Researcher: A tryptophan marks this site, on a helix near a proline and several acidic side chains. The target is a glutathione S-transferase N-terminal domain-containing protein from Verrucomicrobiota.

Its sequence is: MKERPILYIKAGCPWCQEAQTFFNQHGVDVDILDVNRDKSAMNRMVEISGQTKTPTFEFRDFIVADFDTDEFMAELDEFPEIRIQLGIGDDED

The starting nanobody, numbered sequentially along the chain, is: EVQLLESGGGLVQPGGSLRLSCAASGFTFSDRVRSWVRQAPGKGPEWVSGISRRGKRKVYADSVQGRFTISRDNSKNTLYLQMNSLRAEDTAVYYCARIDSGSTYSEIILNFEESRGQGTLVTVSS

The predicted pose of the binder on its target:
């Protein structure tokens, strides 16, 4: 079974909203975990990223912490296999 | 050490426009100064807008979405806020802020208190 990506968020986080809009626009189904409501999610985010800021993205061994979507795409461009698995094409918008 | 200098405020009628500037020095601008925060008389600080390190992504508080535009010029170490369709409720002292340690509005506000400049006053009045 293909793993679903996880997006770690906090309520009232502007860049988390930007990230969610971006993934929705690209058809990427992510599991949303609110680290302020779910202590185990916070513990996991700190474990994989070493820090407490959101949004943080996890898919397999691909981790992007504390990002906006310009930074996310810059990281993703170095991992074309992950990009294909997420289904994110080279659309202009 | 970071120095932040806000400017461009003034008295304006409802429906008017102003453009604020924030000059930053003493650090790499692209890493540190990405937000505007405002504080109305007698109220707590409110996050207004943020911009990505490279300037390609922008986020806004619901109260200003569609009326304000944040921008940056990294070659001049300057952050801008274009404010259109101004309302009385926009009356506040406006500050640019370092946002390298907070994810939420509340966290950004807490860190803002440690490093704010003098700000620039915007008064929207008939």
């Amino acid at each position: 079974m293909k793993e679903r990506p996880i997006l770690y968020i906090k309520a009232g986080c502007p860049w988390c909203q930007e990230a969610q809009t971006f993934f929705n626009q690209h058809g990427v189904d992510v599991d949303i975990l609110d680290v302020n409501r779910d202590k185990s999610a916070m513990n996991r985010m700190v474990e994989i990223s070493g820090q407490t800021k959101t949004p943080t993205f996890e898919f397999r061994d691909f981790i992007v912490a504390d990002f906006d979507t310009d930074e996310f795409m810059a990281e993703l461009d170095e991992f074309p296999e992950i990009r294909i698995q997420l289904g994110i094409g080279d659309d202009e918008d | 050490e970071v120095q932040l200098l806000e400017s461009g405020g003034g008295l304006v009628q409802p429906g008017g426009s102003l453009r604020l500037s924030c000059a930053a020095s003493g650090f790499t601008f692209s890493d540190r100064v990405r937000s505007w925060v405002r504080q109305a008389p007698g109220k707590g600080p409110e996050w207004v807008s943020g911009i990505s390190r490279r300037g390609k992504r922008k986020v806004y508080a619901d109260s200003v979405q569609g009326r304000f535009t944040i921008s940056r010029d990294n070659s001049k170490n300057t952050l801008y806020l274009q404010m259109n369709s101004l309302r009385a409720e926009d009356t506040a002292v406006y500050y640019c802020a370092r946002i390298d340690s907070g994810s939420t509005y509340s966290e950004i506000i807490l860190n803002f208190e440690e490093s704010r400049g003098q700000g620039t006053l915007v008064t929207v009045s008939s």

Modeller: None of these binders has been made or assayed, so every structure and outcome is computed.

Researcher: What does S52G do in CDR2?

Modeller: Predicted affinity rises sharply, and this mutant becomes the parent sequence. Ser52 rests against the target's Asp68, whereas glycine only grazes it and Trp15. The binder's Arg57 now also packs against target Asp68 and Asp70, and its Arg53 hydrogen-bonds to the target's Asp66 backbone. Removing the side chain probably lets the loop settle closer.

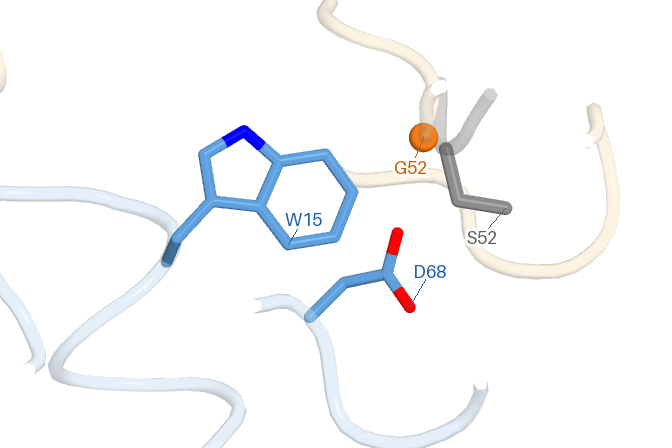
S52G beside target Trp15 and Asp68, with the old side chain gray, the new residue orange and target residues blue. Throughout, dashed lines are the polar contacts of just the one model drawn; only those that persist from model to model count as bonds in the text.

Researcher: And R57Q+T104N, in CDR2 and CDR3?

Modeller: Computed binding goes down steeply. Arg57 lies against the target's Trp15, forms a salt bridge with Glu18 and hydrogen-bonds to Thr69, while Thr104 fits against target Lys10, Gly12 and Cys13. The mutant cannot be placed reliably, so its contacts are unknown and neither edit can be singled out.

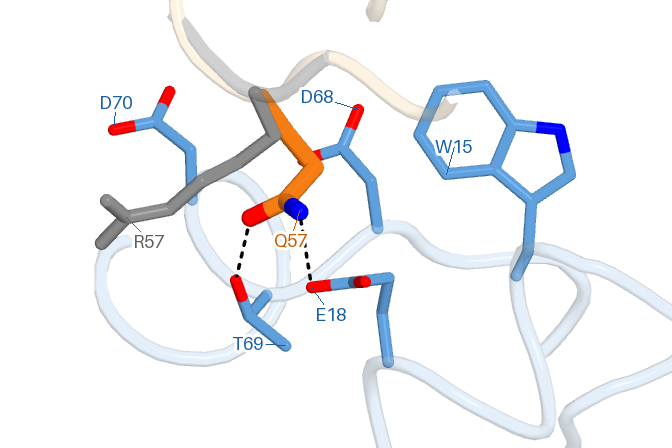
R57Q with target Trp15, Glu18 and Thr69.

Researcher: What about R57Y+G102E, in the same loops?

Modeller: The pair is expected to hurt badly, and no dependable complex emerges. Tyrosine cannot replace arginine's charge opposite target Glu18. Glutamate adds bulk where Gly102 just brushes the target's Lys53, which may also matter.

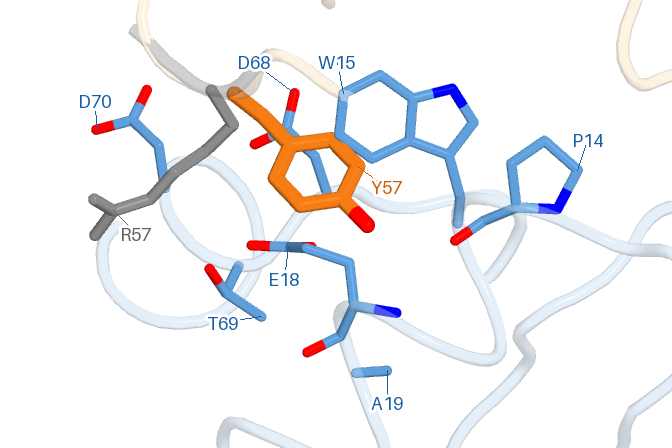
R57Y laid onto the parent's pose, near target Trp15, Glu18 and Asp68.

Researcher: How does R54N+R57S fare, both in CDR2?

Modeller: Predicted affinity falls a long way. Asn54 trades a salt bridge with target Asp70 for packing and a backbone hydrogen bond. Ser57 still touches the target's Trp15 and hydrogen-bonds to Glu18, Thr69 and Asp70, but its salt bridge is gone too. Neutral hydrogen bonds seem a poor substitute for positive charge on this acidic patch.

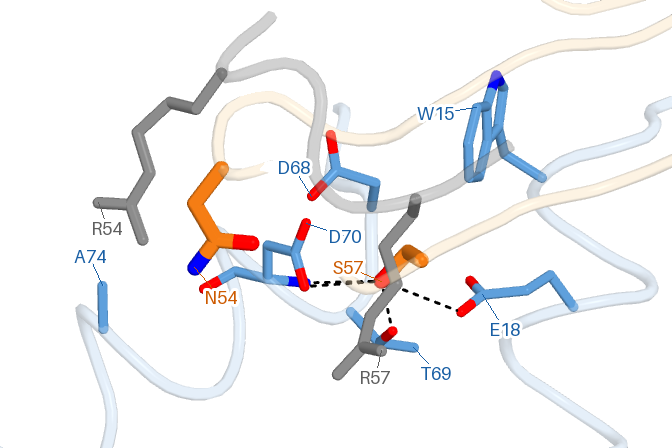
R54N+R57S with target Trp15, Glu18, Thr69 and Asp70.

Researcher: Staying in CDR2, G52I+R53T?

Modeller: That is expected to reduce affinity greatly, with no trustworthy pose. Arg53 forms salt bridges with target Asp66 and Glu71, which threonine cannot do. Isoleucine may also crowd the spot where glycine outperforms serine.

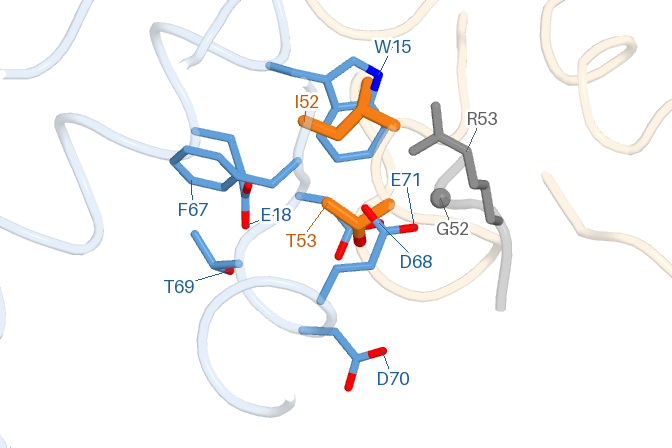
G52I+R53T overlaid on the parent's pose, with target Trp15, Asp68 and Glu71.

Researcher: What happens with T104I+E107D in CDR3?

Modeller: Computed binding drops heavily, and the mutant's placement is uncertain. Isoleucine removes Thr104's hydroxyl and adds bulk against the target loop around Gly12. Aspartate keeps Glu107's charge but may be too short for its salt bridge to target Lys10.

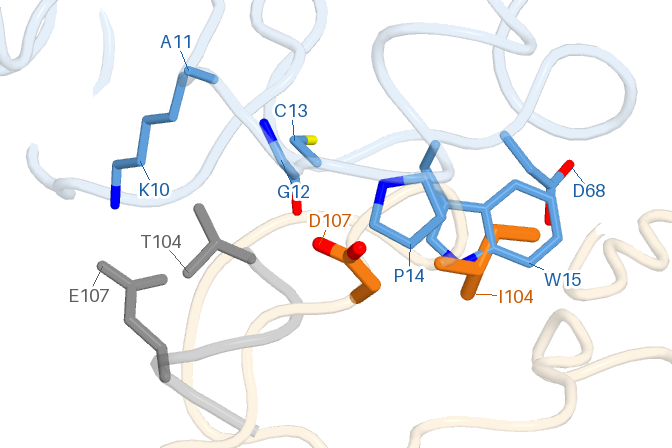
T104I+E107D laid onto the parent's pose, beside target Lys10, Gly12 and Cys13.

Researcher: And V59Y+Y105F, spanning CDR2 and CDR3?

Modeller: Predicted affinity falls markedly, with no reliable arrangement to inspect. In the parent sequence, Val59 nestles against target Pro14, Trp15 and Glu18, and Tyr105 against target Gly12 and Pro14. A ring at 59 may be too large, though this pair doesn't isolate that.

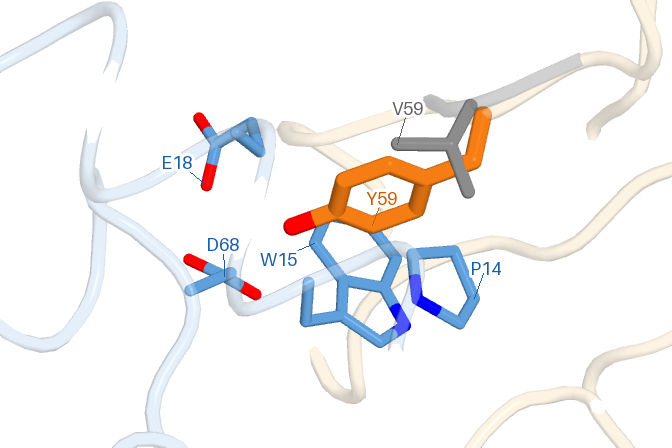
V59Y on the parent's pose, with target Pro14, Trp15 and Glu18.

Researcher: What of G102K+S103Q in CDR3?

Modeller: It is expected to hurt severely. Ser103 sits against the target's Thr54 and hydrogen-bonds to its backbone. Long side chains may not fit where glycine and serine do, but the new contacts cannot be established.

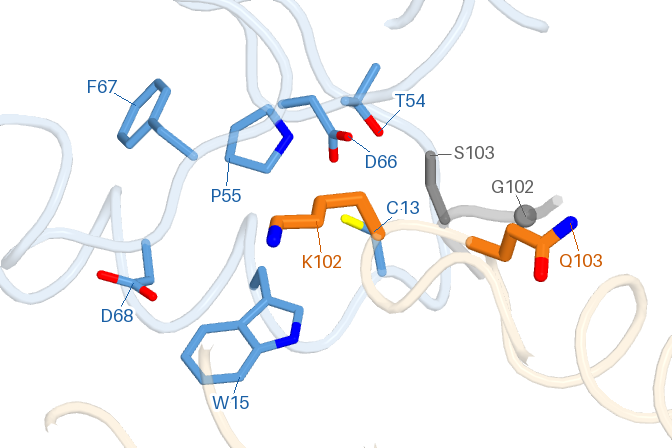
G102K+S103Q overlaid on the parent's pose, near target Trp15, Thr54 and Asp66.

Researcher: How about V59F alone, in CDR2?

Modeller: Computed binding goes far down. Phenylalanine touches the same target residues as valine, but the binder's Arg57 loses its packing with target Trp15 and its hydrogen bond to Thr69. The ring apparently displaces that arginine, which would fit the tyrosine mutant too.

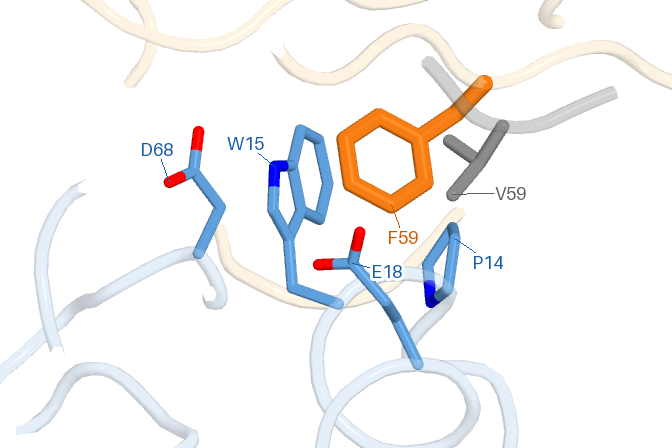
V59F against target Pro14, Trp15 and Glu18.

Researcher: What does K58T+Y105V do, in CDR2 and CDR3?

Modeller: Predicted affinity rises, and both edits join the parent sequence. Position 58 only skims target Trp15 either way. Val105 loses tyrosine's packing with target Gly12 but keeps the backbone hydrogen bond to it and still meets Pro14. The binder's Val33 gains contact with target Trp15, while its Asp100 loses a hydrogen bond to target Lys53. Either edit could be responsible.

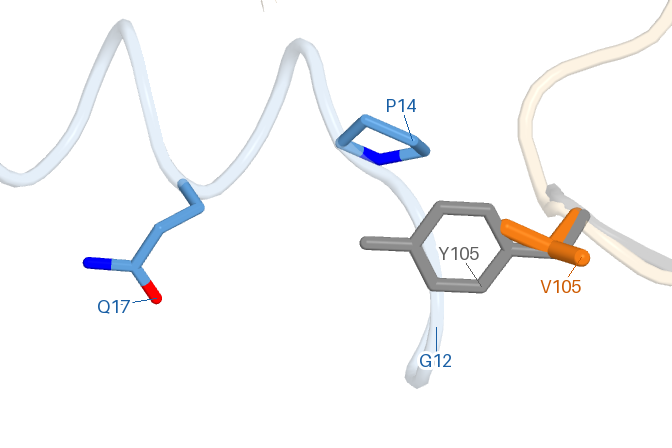
Y105V beside target Gly12, Pro14 and Gln17.

Researcher: And T104V in CDR3?

Modeller: This edit is expected to reduce affinity substantially. Valine has nearly threonine's shape and still meets target Lys10, Gly12 and Cys13. However, binder Ser103 loses its hydrogen bond to target Thr54, and binder Val33 leaves target Trp15. The threonine hydroxyl may help hold the loop in shape.

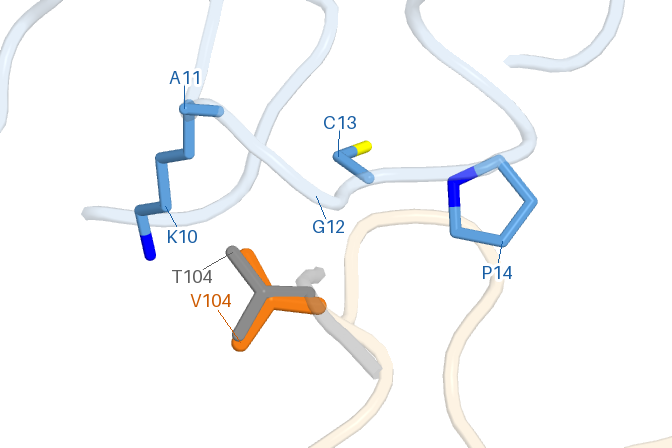
T104V with target Lys10, Gly12 and Cys13.

Researcher: What about I51D+R57D in CDR2?

Modeller: Predicted affinity falls steeply. Asp57 still hydrogen-bonds to target Thr69, but it puts negative charge beside Glu18 and Asp68, so repulsion probably replaces attraction. Position 51 hardly reaches the target before or after, though a charge replacing isoleucine could unsettle the nanobody itself.

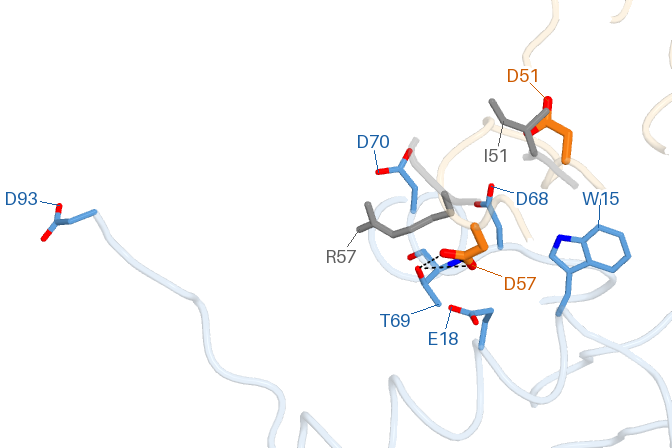
I51D+R57D with target Trp15, Glu18, Asp68 and Thr69.

Researcher: How does R32Y fare in CDR1?

Modeller: Computed binding is about level, so the parent sequence stays. Neither residue keeps a contact with the target. Binder Asp100 regains its hydrogen bond to target Lys53, while binder Val33 loses target Trp15.

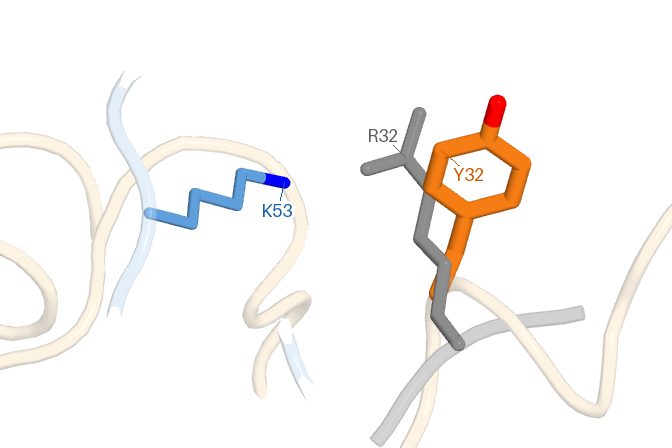
R32Y with target Lys53.

Researcher: And R54Y+K56G in CDR2?

Modeller: Those are expected to hurt. Tyr54 lies against target Asp70 and Glu71 without arginine's salt bridge, and Gly56 gives up most of lysine's contact with that aspartate. Binder Arg57 gains a salt bridge to target Asp70, but binder Arg53 loses its hold on target Asp66. Less positive charge is a plausible cause.

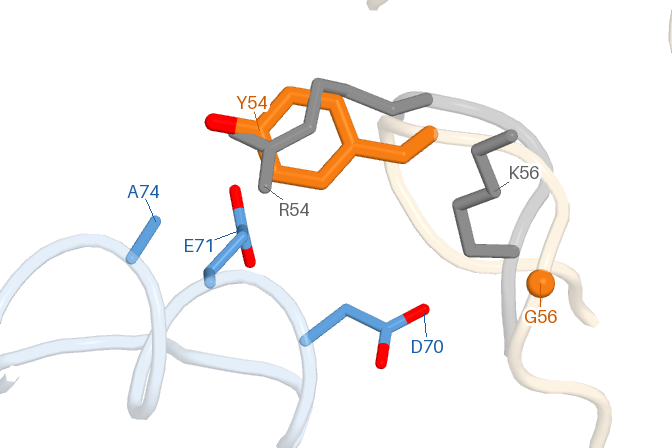
R54Y+K56G near target Asp70, Glu71 and Ala74.

Researcher: What does R34M do in CDR1?

Modeller: Predicted affinity is essentially unchanged, and so the parent sequence stands. Neither arginine nor methionine here engages the target consistently.

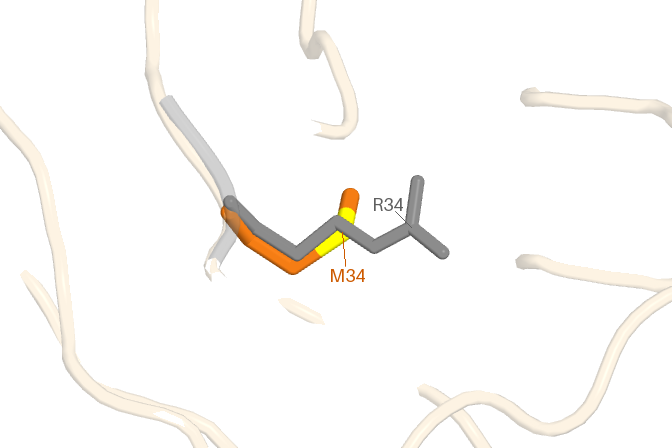
R34M, with no target residue near enough to draw.

Researcher: What about S103G+T104G in CDR3?

Modeller: Computed binding goes down sharply, leaving no credible pose. The edits strip away side chains that meet target Lys10, Gly12, Cys13 and Thr54, and consecutive glycines probably make the loop floppier.

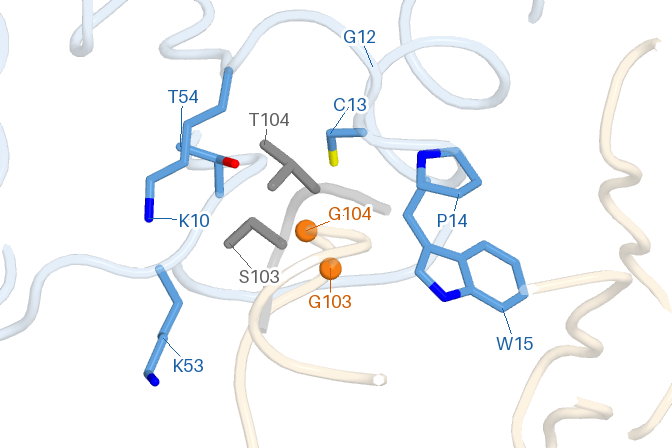
S103G+T104G with target Lys10, Gly12, Cys13 and Thr54.

Researcher: And R32Y+R34M together in CDR1?

Modeller: The combination is expected to enhance affinity and becomes the parent sequence, although each edit alone is neutral. Neither position has a lasting target contact before or after, and binder Ser103 stops packing against target Lys10. The contacts don't explain the gain.

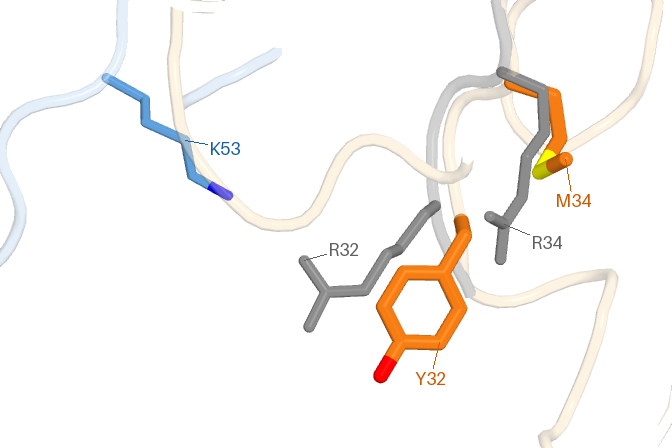
R32Y+R34M with target Lys53.

Researcher: Which mutant is best overall?

Modeller: The one carrying R32Y+R34M+S52G+K58T+Y105V, with predicted affinity far above the start.

Its sequence is: EVQLLESGGGLVQPGGSLRLSCAASGFTFSDYVMSWVRQAPGKGPEWVSGIGRRGKRTVYADSVQGRFTISRDNSKNTLYLQMNSLRAEDTAVYYCARIDSGSTVSEIILNFEESRGQGTLVTVSS

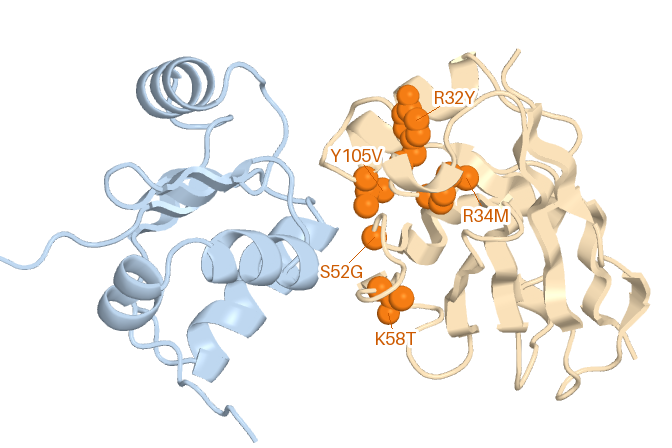
The whole final complex, with the target pale blue, the binder pale orange and side chains that differ from the start as orange spheres.

Researcher: What does this target want from a binder?

Modeller: The predictions favor a positively charged CDR2 facing the acidic patch: Arg53 paired with target Asp66 and Glu71, Arg54 with target Asp70, and Arg57 lying along target Trp15 to reach Glu18. Nearby they favor compact residues, with glycine at 52 and valine at 59. The binder's Val33 adds nonpolar contact with target Trp15, as its Trp47 and Val105 do with target Pro14.

In CDR3, they favor the small hydroxyl side chains of Ser103 and Thr104 against the target's loops, with Glu107 opposite target Lys10. They argue against removing or reversing CDR2's positive charges, putting an aromatic ring at 59, making 104 purely hydrophobic, or filling 102 to 104 with long side chains or glycines alone. Of those cautions, only the ones about a ring at 59 and a hydrophobic 104 are backed by single edits; the others rest on pairs.